The binder, a nanobody, covers a patch of helix and neighboring strand on 4a-hydroxytetrahydrobiopterin dehydratase from Pseudomonadota. The patch mixes hydrophobic side chains with charged ones.

Target sequence: MSFDMSDELQGWERRDKPPTLYRRFSFERYAQTRAFLDALSVLCDEFKRHPQNISFGTTYVNVTLEPADDKVFASQDETFAARISALAEQGK

Starting nanobody: EVQLVESGGGQVETGGSLRLSCQASGSISVLSALAWFRQRPGKEREFVATIFNRFGLITYGSSVKGRFTISRDNAKSTVYLQMNSLKPEDTAVYYCYAGIGLRESWGQGTQVTVSS

A model of the two together, with the target as the first chain:
């Protein structure tokens, strides 16, 4: 039973010029936003990869990803995006 | 448990500058975040600026962006807020904030008053 790539990207906005994935994560309090960012930094160390952009306020984090190989998204990119999404779910 | 003490508040004319300081009781390099919040008269406490340590990210509230600068000196365990181009609406009690894990620590606040 193979995994459907669109399910891993649920909640992510895809654009093609240039290829990017974007998602805004929302939180109730700054402590939760900080916990997500702390966990994201650990995930970045694990993957040896940093999102192309991270912006945030006290109740949100915006994350932008570009493909690791410059041109097209592949399974490694979708895995990274899915792992980021899972971090936001852990804060509930 | 981090204790935070603000200083540098006072009165200043519109267009003036002030620098707030926040002395922490321990190392600030191990904290998750350092921030400034403020409470304007009759308003709820609102976000001003933060440093998120692990990514080195800085963000500002929209009303102060371009005018205020947050910074830190790890050797002195001190966080700063440089406030330029001050306006009467910047009049508030300014609070230092530190986050570690899910815990939050607040200073007692320092008053900033900007006169016309």
């Amino acid at each position: 039973m193979s995994f459907d790539m669109s399910d891993e990207l649920q909640g992510w906005e895809r654009r093609d010029k240039p290829p990017t994935l974007y998602r805004r994560f929302s939180f109730e309090r700054y402590a939760q936003t900080r916990a997500f960012l702390d966990a994201l930094s650990v995930l970045c160390d694990e993957f040896k990869r940093h999102p192309q952009n991270i912006s945030f306020g006290t109740t949100y984090v915006n994350v932008t990803l570009e493909p690791a190989d410059d041109k097209v998204f592949a399974s490694q990119d979708e895995t990274f995006a899915a792992r980021i999404s899972a971090l936001a779910e852990q804060g509930k | 448990e981090v204790q935070l003490v603000e200083s540098g508040g006072g009165q200043v004319e519109t267009g003036g500058s002030l620098r707030l300081s926040c002395q922490a009781s321990g190392s600030i390099s191990v904290l998750s975040a350092l921030a400034w919040f403020r409470q304007r008269p009759g308003k709820e406490r609102e976000f001003v600026a933060t440093i998120f340590n692990r990514f080195g990210l800085i963000t500002y509230g929209s009303s102060v962006k371009g005018r205020f600068t947050i910074s830190r000196d790890n050797a002195k365990s001190t966080v700063y807020l440089q406030m330029n181009s001050l306006k009467p609406e910047d009049t508030a009690v300014y609070y230092c904030y530190a986050g570690i894990g899910l815990r939050e620590s607040w200073g007692q606040g320092t008053q900033v008053t900007v006169s016309s």

Residues are numbered sequentially along each chain, not by an antibody scheme. The target's helical face includes Y30, R34, L37, D38 and S41, with I54 and F56 on the strand beside it. All three of the nanobody's binding loops, CDR1 to CDR3, reach this surface.

Nothing here is measured: the structures are computed, and each change in binding reflects how a structure prediction model rates that variant's interface. Each trial alters the current lead, initially the starting nanobody.

## Trial 1: I100R

What does I100R do in CDR3? It is predicted to diminish binding. The isoleucine only grazes target R34, and with arginine the model finds no reliable pose. Repulsion between the two positive charges is a possible cause.

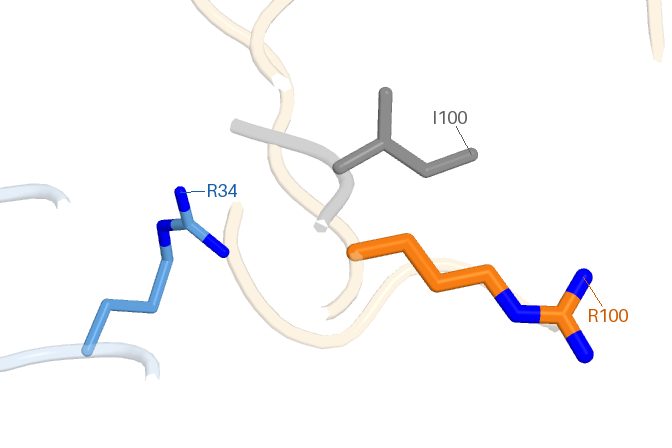
Close-up of I100R near target R34, with the old side chain gray, the new one orange and target residues blue. Only one of the repeated predictions is pictured each time, with dashes for its possible hydrogen bonds; the description keeps to bonds found in a majority of the models.

## Trial 2: F55L and Y97Q

How do F55L in CDR2 and Y97Q in CDR3 fare together? Predicted binding is improved, and this becomes the current lead. F55 lies against target L37, L40, S41, C44, H50 and I54. The smaller leucine retains L37 and S41 and adds a backbone hydrogen bond to H50. Glutamine largely gives up the tyrosine's packing on target Y30 and its hydrogen bond to R34.

Elsewhere, binder A35 and F37 meet Y30 and the binder's G99 backbone bonds to R34, while binder F52 loses D38 and R54 loses S41. Smaller side chains may let the nanobody settle differently, though neither substitution can be credited alone.

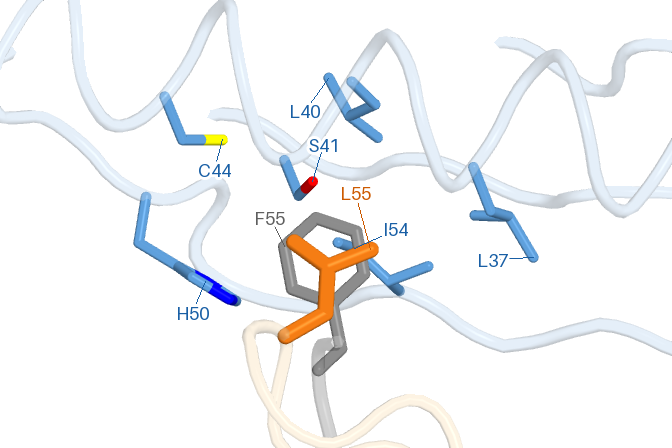
F55L with target L37, L40, S41, C44, H50 and I54.

## Trial 3: L102V and R103Y

What follows from L102V and R103Y in CDR3? The pair ranks far lower. Valine loses the leucine's contact with target Q32, and the backbone bond from position 103 to target R34 disappears, as does that from G99. Binder E104 trades packing on target A31 for a salt bridge with R34, which apparently cannot compensate.

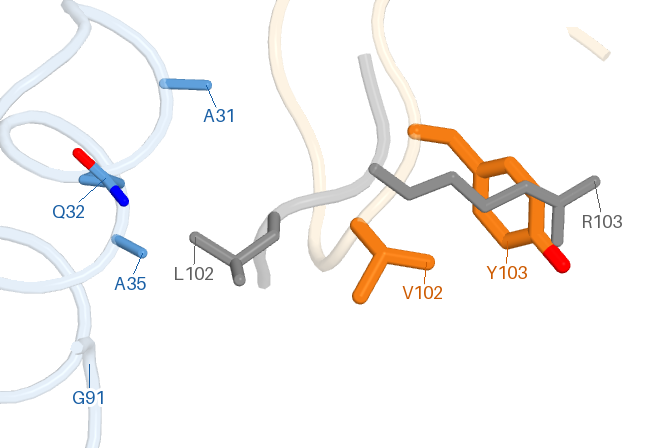
L102V and R103Y with target A31, Q32, A35 and G91.

## Trial 4: L102F

And L102F, in the same loop? It comes out behind in the prediction. The ring keeps target Q32 and reaches target A35 and G91, but the binder's own A35 leaves target Y30. Extra bulk here may shift the fit elsewhere.

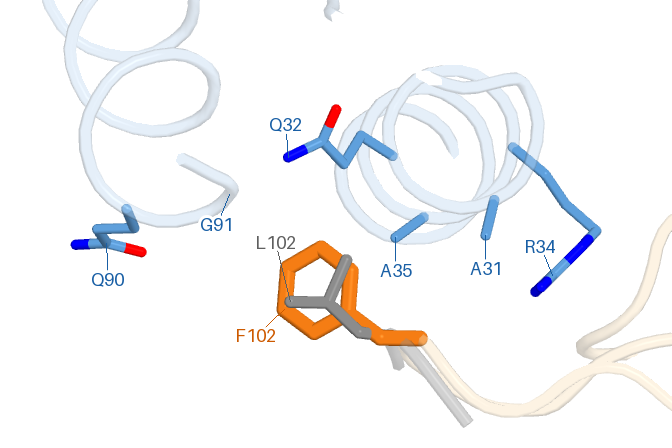
L102F with target residues including Q32, A35 and G91.

## Trial 5: L55M

Does L55M in CDR2 make a difference? Predicted binding is essentially unchanged, so leucine stays. Methionine keeps target L37 and S41 and adds I54, but lacks the backbone bond to H50. Either flexible hydrophobic side chain seems to suit this spot.

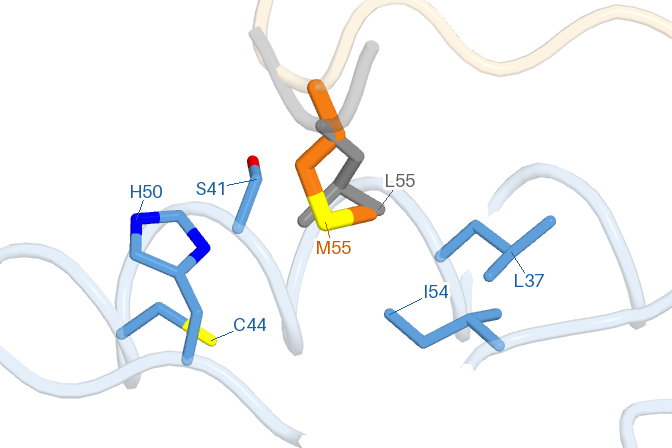
L55M with target L37, S41, C44, H50 and I54.

## Trial 6: Q97W

How does CDR3 respond to Q97W? The substitution is predicted to be severely damaging. Glutamine brushes target Y30 and R34, whereas tryptophan leaves the complex without a dependable pose. The double ring is probably too large for the space.

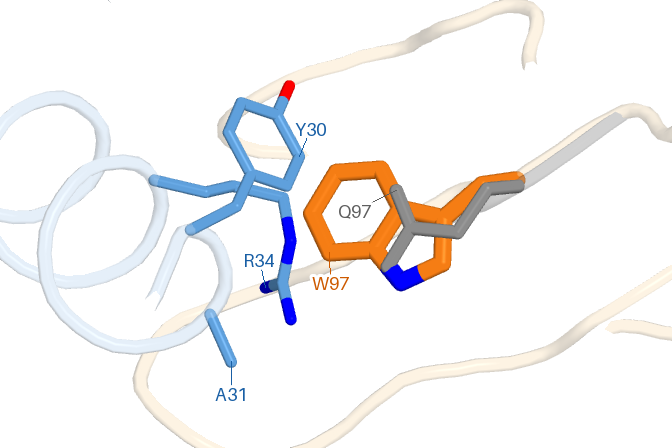
Q97W overlaid on the earlier pose, with target Y30, A31 and R34.

## Trial 7: L55N and R103K

What about L55N in CDR2 with R103K in CDR3? Predicted binding is sharply reduced. Asparagine keeps only target S41, losing L37 and H50. Lysine preserves the backbone bond to target R34, but binder S32 and G99 lose their hydrogen bonds to D38 and R34. A polar group beside L37 may be the problem, though the lysine could contribute.

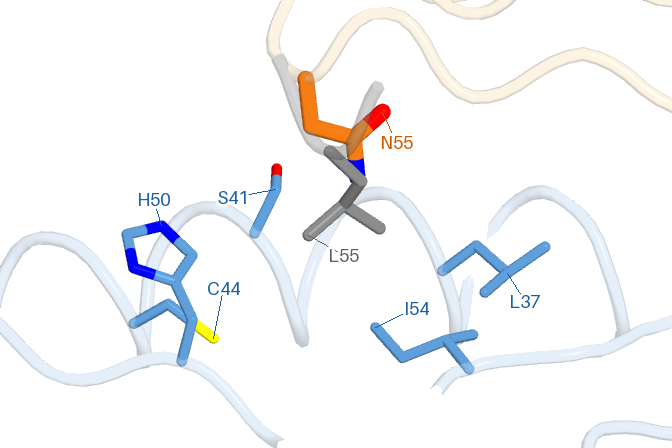
L55N with target L37, S41, C44, H50 and I54.

## Trial 8: L57P

Where does L57P in CDR2 leave the design? It ranks much lower. Leucine rests on target I54 and F56, and the proline variant cannot be placed with confidence. Proline shortens the hydrophobic reach and may also distort the binder's backbone.

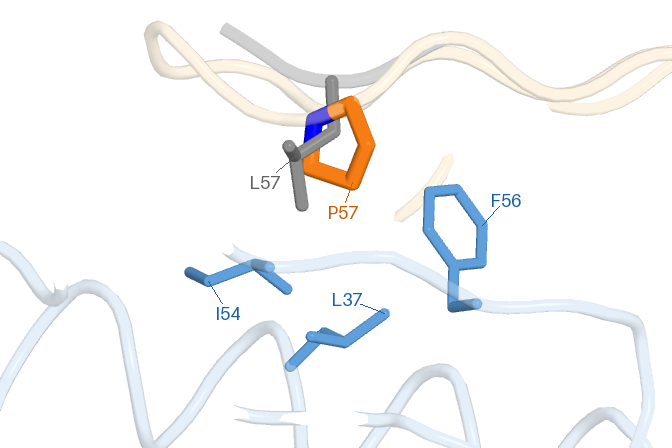
L57P overlaid on the earlier pose, with target L37, I54 and F56.

## Trial 9: L57Y

What happens with L57Y at that position? It is predicted to diminish binding greatly. Tyrosine keeps target I54 and F56 and adds a hydrogen bond to H50. Yet binder L55 loses L37, binder A35 loses Y30, and G99 loses R34, suggesting that the ring fits only by displacing other contacts.

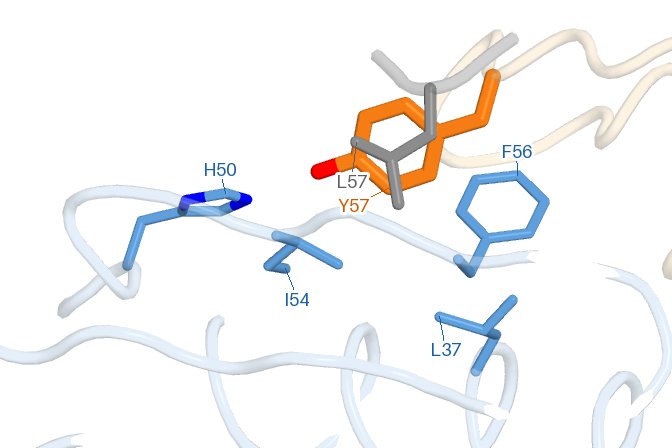
L57Y with target L37, H50, I54 and F56.

## Trial 10: L55Q

How does L55Q perform in CDR2? It comes out far behind in the prediction. The leucine's contacts with target L37, S41 and H50 give way to an uncertain pose. Since the similarly sized methionine is tolerated, polarity is the likelier fault.

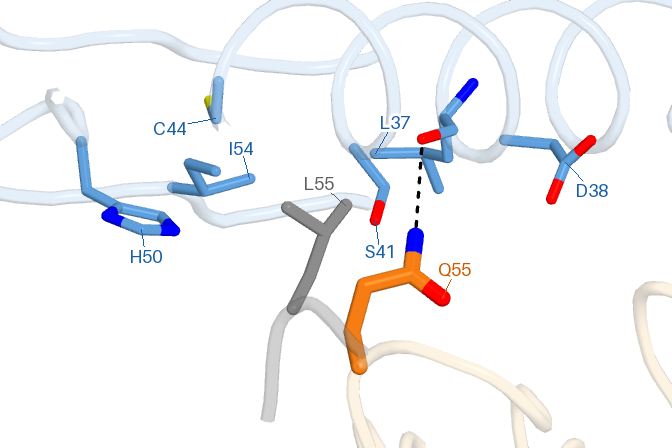
L55Q with target residues including L37, S41 and H50.

## Trial 11: A35L and G101L

What comes of the binder substitutions A35L in CDR1 and G101L in CDR3? Together they are predicted to be very damaging. The alanine touches target Y30 and the glycine's backbone bonds to R34, but with two leucines no convincing pose emerges. Either could crowd a close approach.

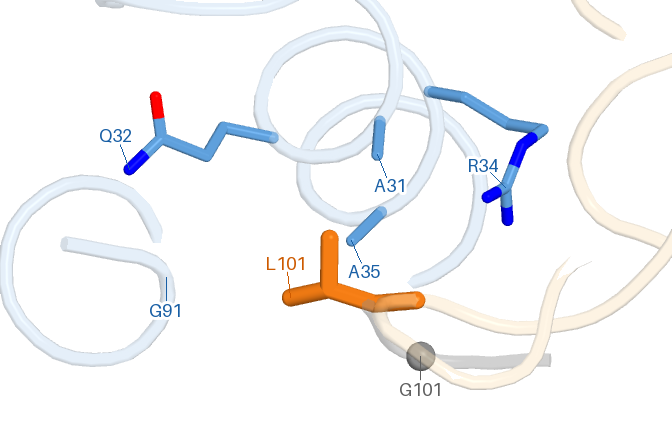
G101L overlaid on the earlier pose, with target residues including A31, R34 and A35.

## Trial 12: L102Y

What is the effect of L102Y in CDR3? Predicted binding is reduced. Tyrosine keeps target Q32, adds target A35 and hydrogen-bonds to the G91 backbone. As with phenylalanine, binder A35 loses Y30, and here G99 also loses R34 and E104 loses A31. Rings at this position seem to cost more than they gain.

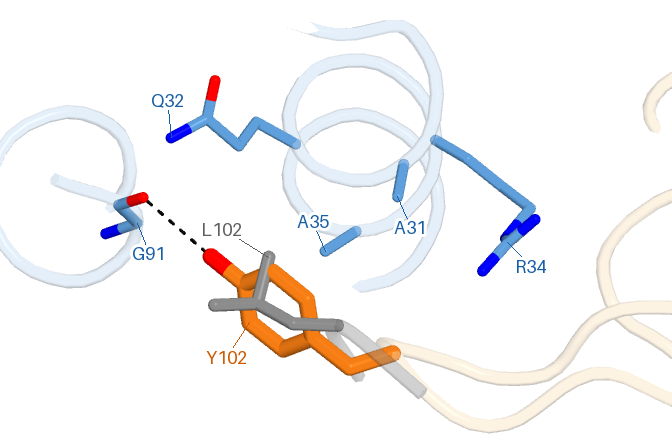
L102Y with target residues including Q32, A35 and G91.

## Trial 13: T59H

Does T59H in CDR2 change the picture? It is predicted to boost binding and is carried into the current lead. Like threonine, histidine packs against target F56 and hydrogen-bonds to its backbone, but it also reaches G57. It plausibly covers more of the strand while remaining a polar partner for it.

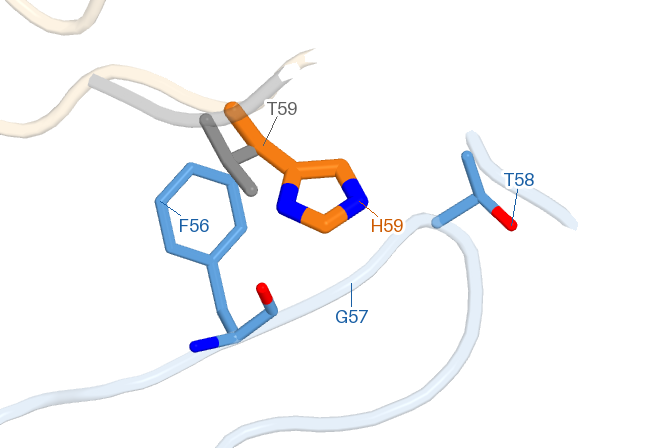
T59H with target F56, G57 and T58.

## Trial 14: A33G

How does A33G in CDR1 fare? It ranks higher and joins the current lead. Alanine's contact with target R34 is replaced by a glycine backbone bond to D38, and binder L55 regains its backbone bond to H50. Removing the methyl group may let the loop turn toward the aspartate.

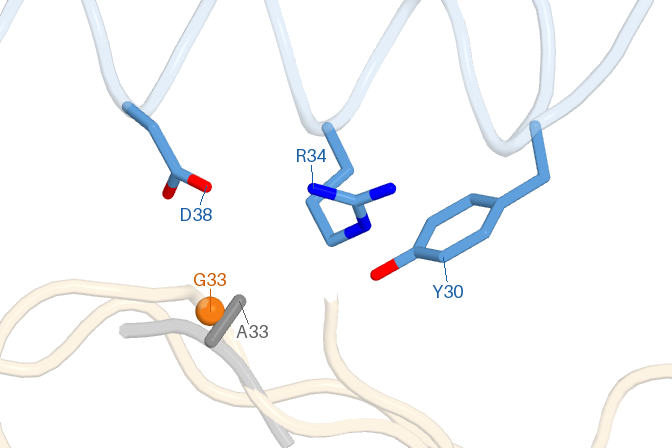
A33G with target Y30, R34 and D38.

## Trial 15: R103W

What does R103W bring to CDR3? Predicted binding is greatly reduced. Arginine bonds to target R34 through its backbone, and the tryptophan variant has no trustworthy pose. The contacts do not explain this, though the side chain may influence the loop's shape.

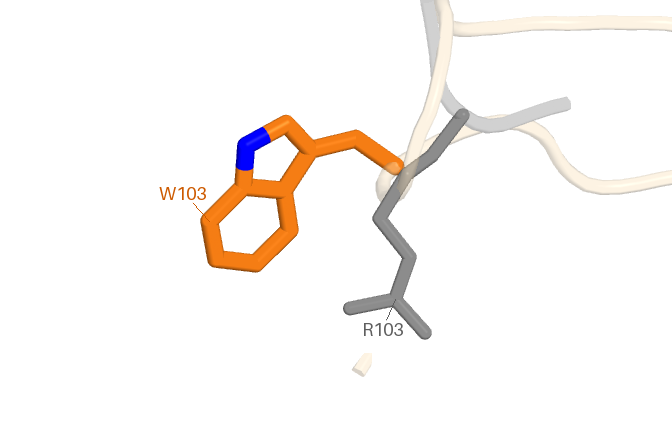
R103W overlaid on the earlier pose, with no target residue near enough to draw.

## Trial 16: E104L

And the next CDR3 position, with E104L? The variant ranks far lower. Leucine touches target A31 just as glutamate does, but binder A35 and T50 lose their packing on Y30, and R103 loses its bond to R34. The acidic side chain may help position the loop near that positive residue.

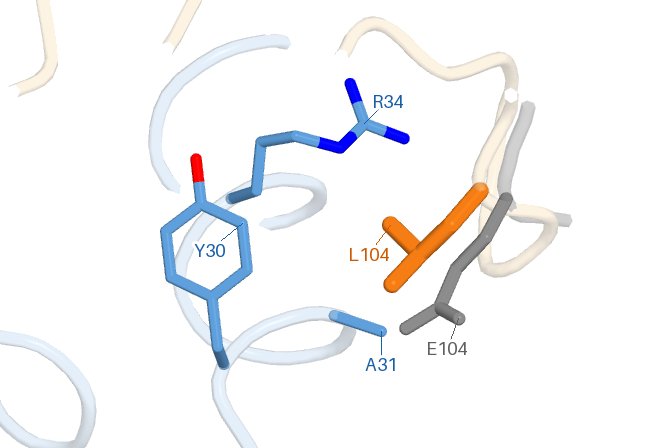
E104L with target Y30, A31 and R34.

## Trial 17: H59Y and Q97F

How do H59Y in CDR2 and Q97F in CDR3 work together? They are predicted to diminish binding substantially. Tyrosine still covers target F56 and G57 but loses the bond to the F56 backbone. Phenylalanine touches target Y30, as the glutamine by now does. Hydrogen bonds from binder S32, L55 and R103 also vanish, so similar packing seems insufficient, whichever substitution is responsible.

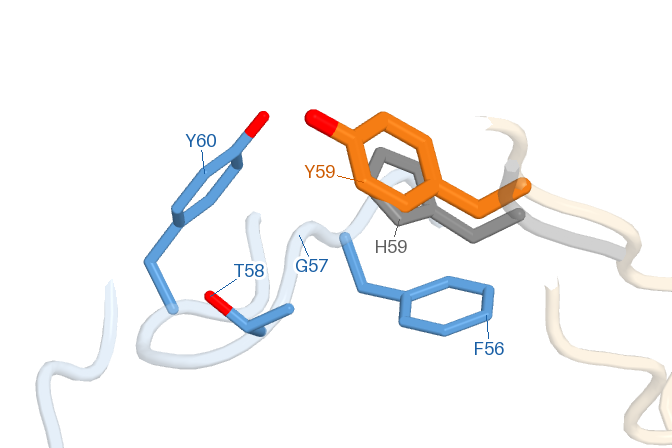
H59Y with target F56, G57, T58 and Y60.

## What this target wants

The best design, from trial 14, carries A33G, F55L, T59H and Y97Q. It ranks far higher than the start, with a confidently predicted interface.

Final sequence: EVQLVESGGGQVETGGSLRLSCQASGSISVLSGLAWFRQRPGKEREFVATIFNRLGLIHYGSSVKGRFTISRDNAKSTVYLQMNSLKPEDTAVYYCQAGIGLRESWGQGTQVTVSS

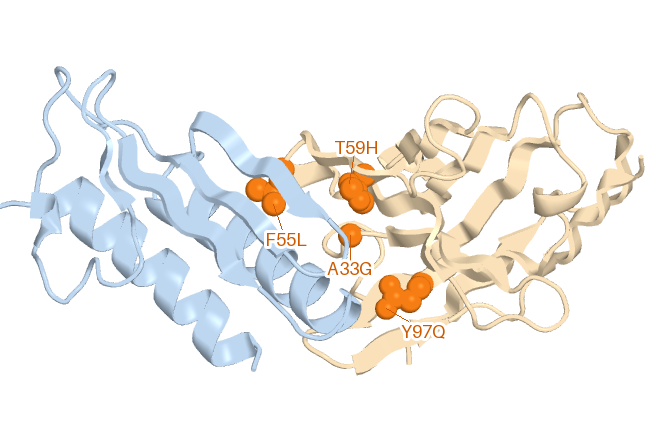
The whole final complex, with the target pale blue, the binder pale orange and side chains that differ from the start as orange spheres.

Around target L37, I54 and F56, the predictions favor moderately sized hydrophobic side chains: leucine or methionine at binder position 55 and leucine at 57, beside the untested F52. At 59 they favor histidine, which both covers the strand and bonds to its backbone.

On the helix, much of the modelled recognition comes from the binder's backbone: G33 bonds to target D38, and G99, G101 and R103 bond to target R34. Binder S32 adds a bond to D38, and R54 forms a salt bridge with target D45. Target Y30 is surrounded by binder A35, F37, T50 and Q97, and poorer variants repeatedly lose the alanine's contact.

The predictions favor keeping the binder's glycines and A35 small and retaining L102, R103 and E104. They disfavor arginine at 100, a polar amide at 55, proline or tyrosine at 57, tryptophan at 97 or 103, and aromatic rings at 102. Added contacts appear to help only when the existing fit around target Y30 and R34 survives.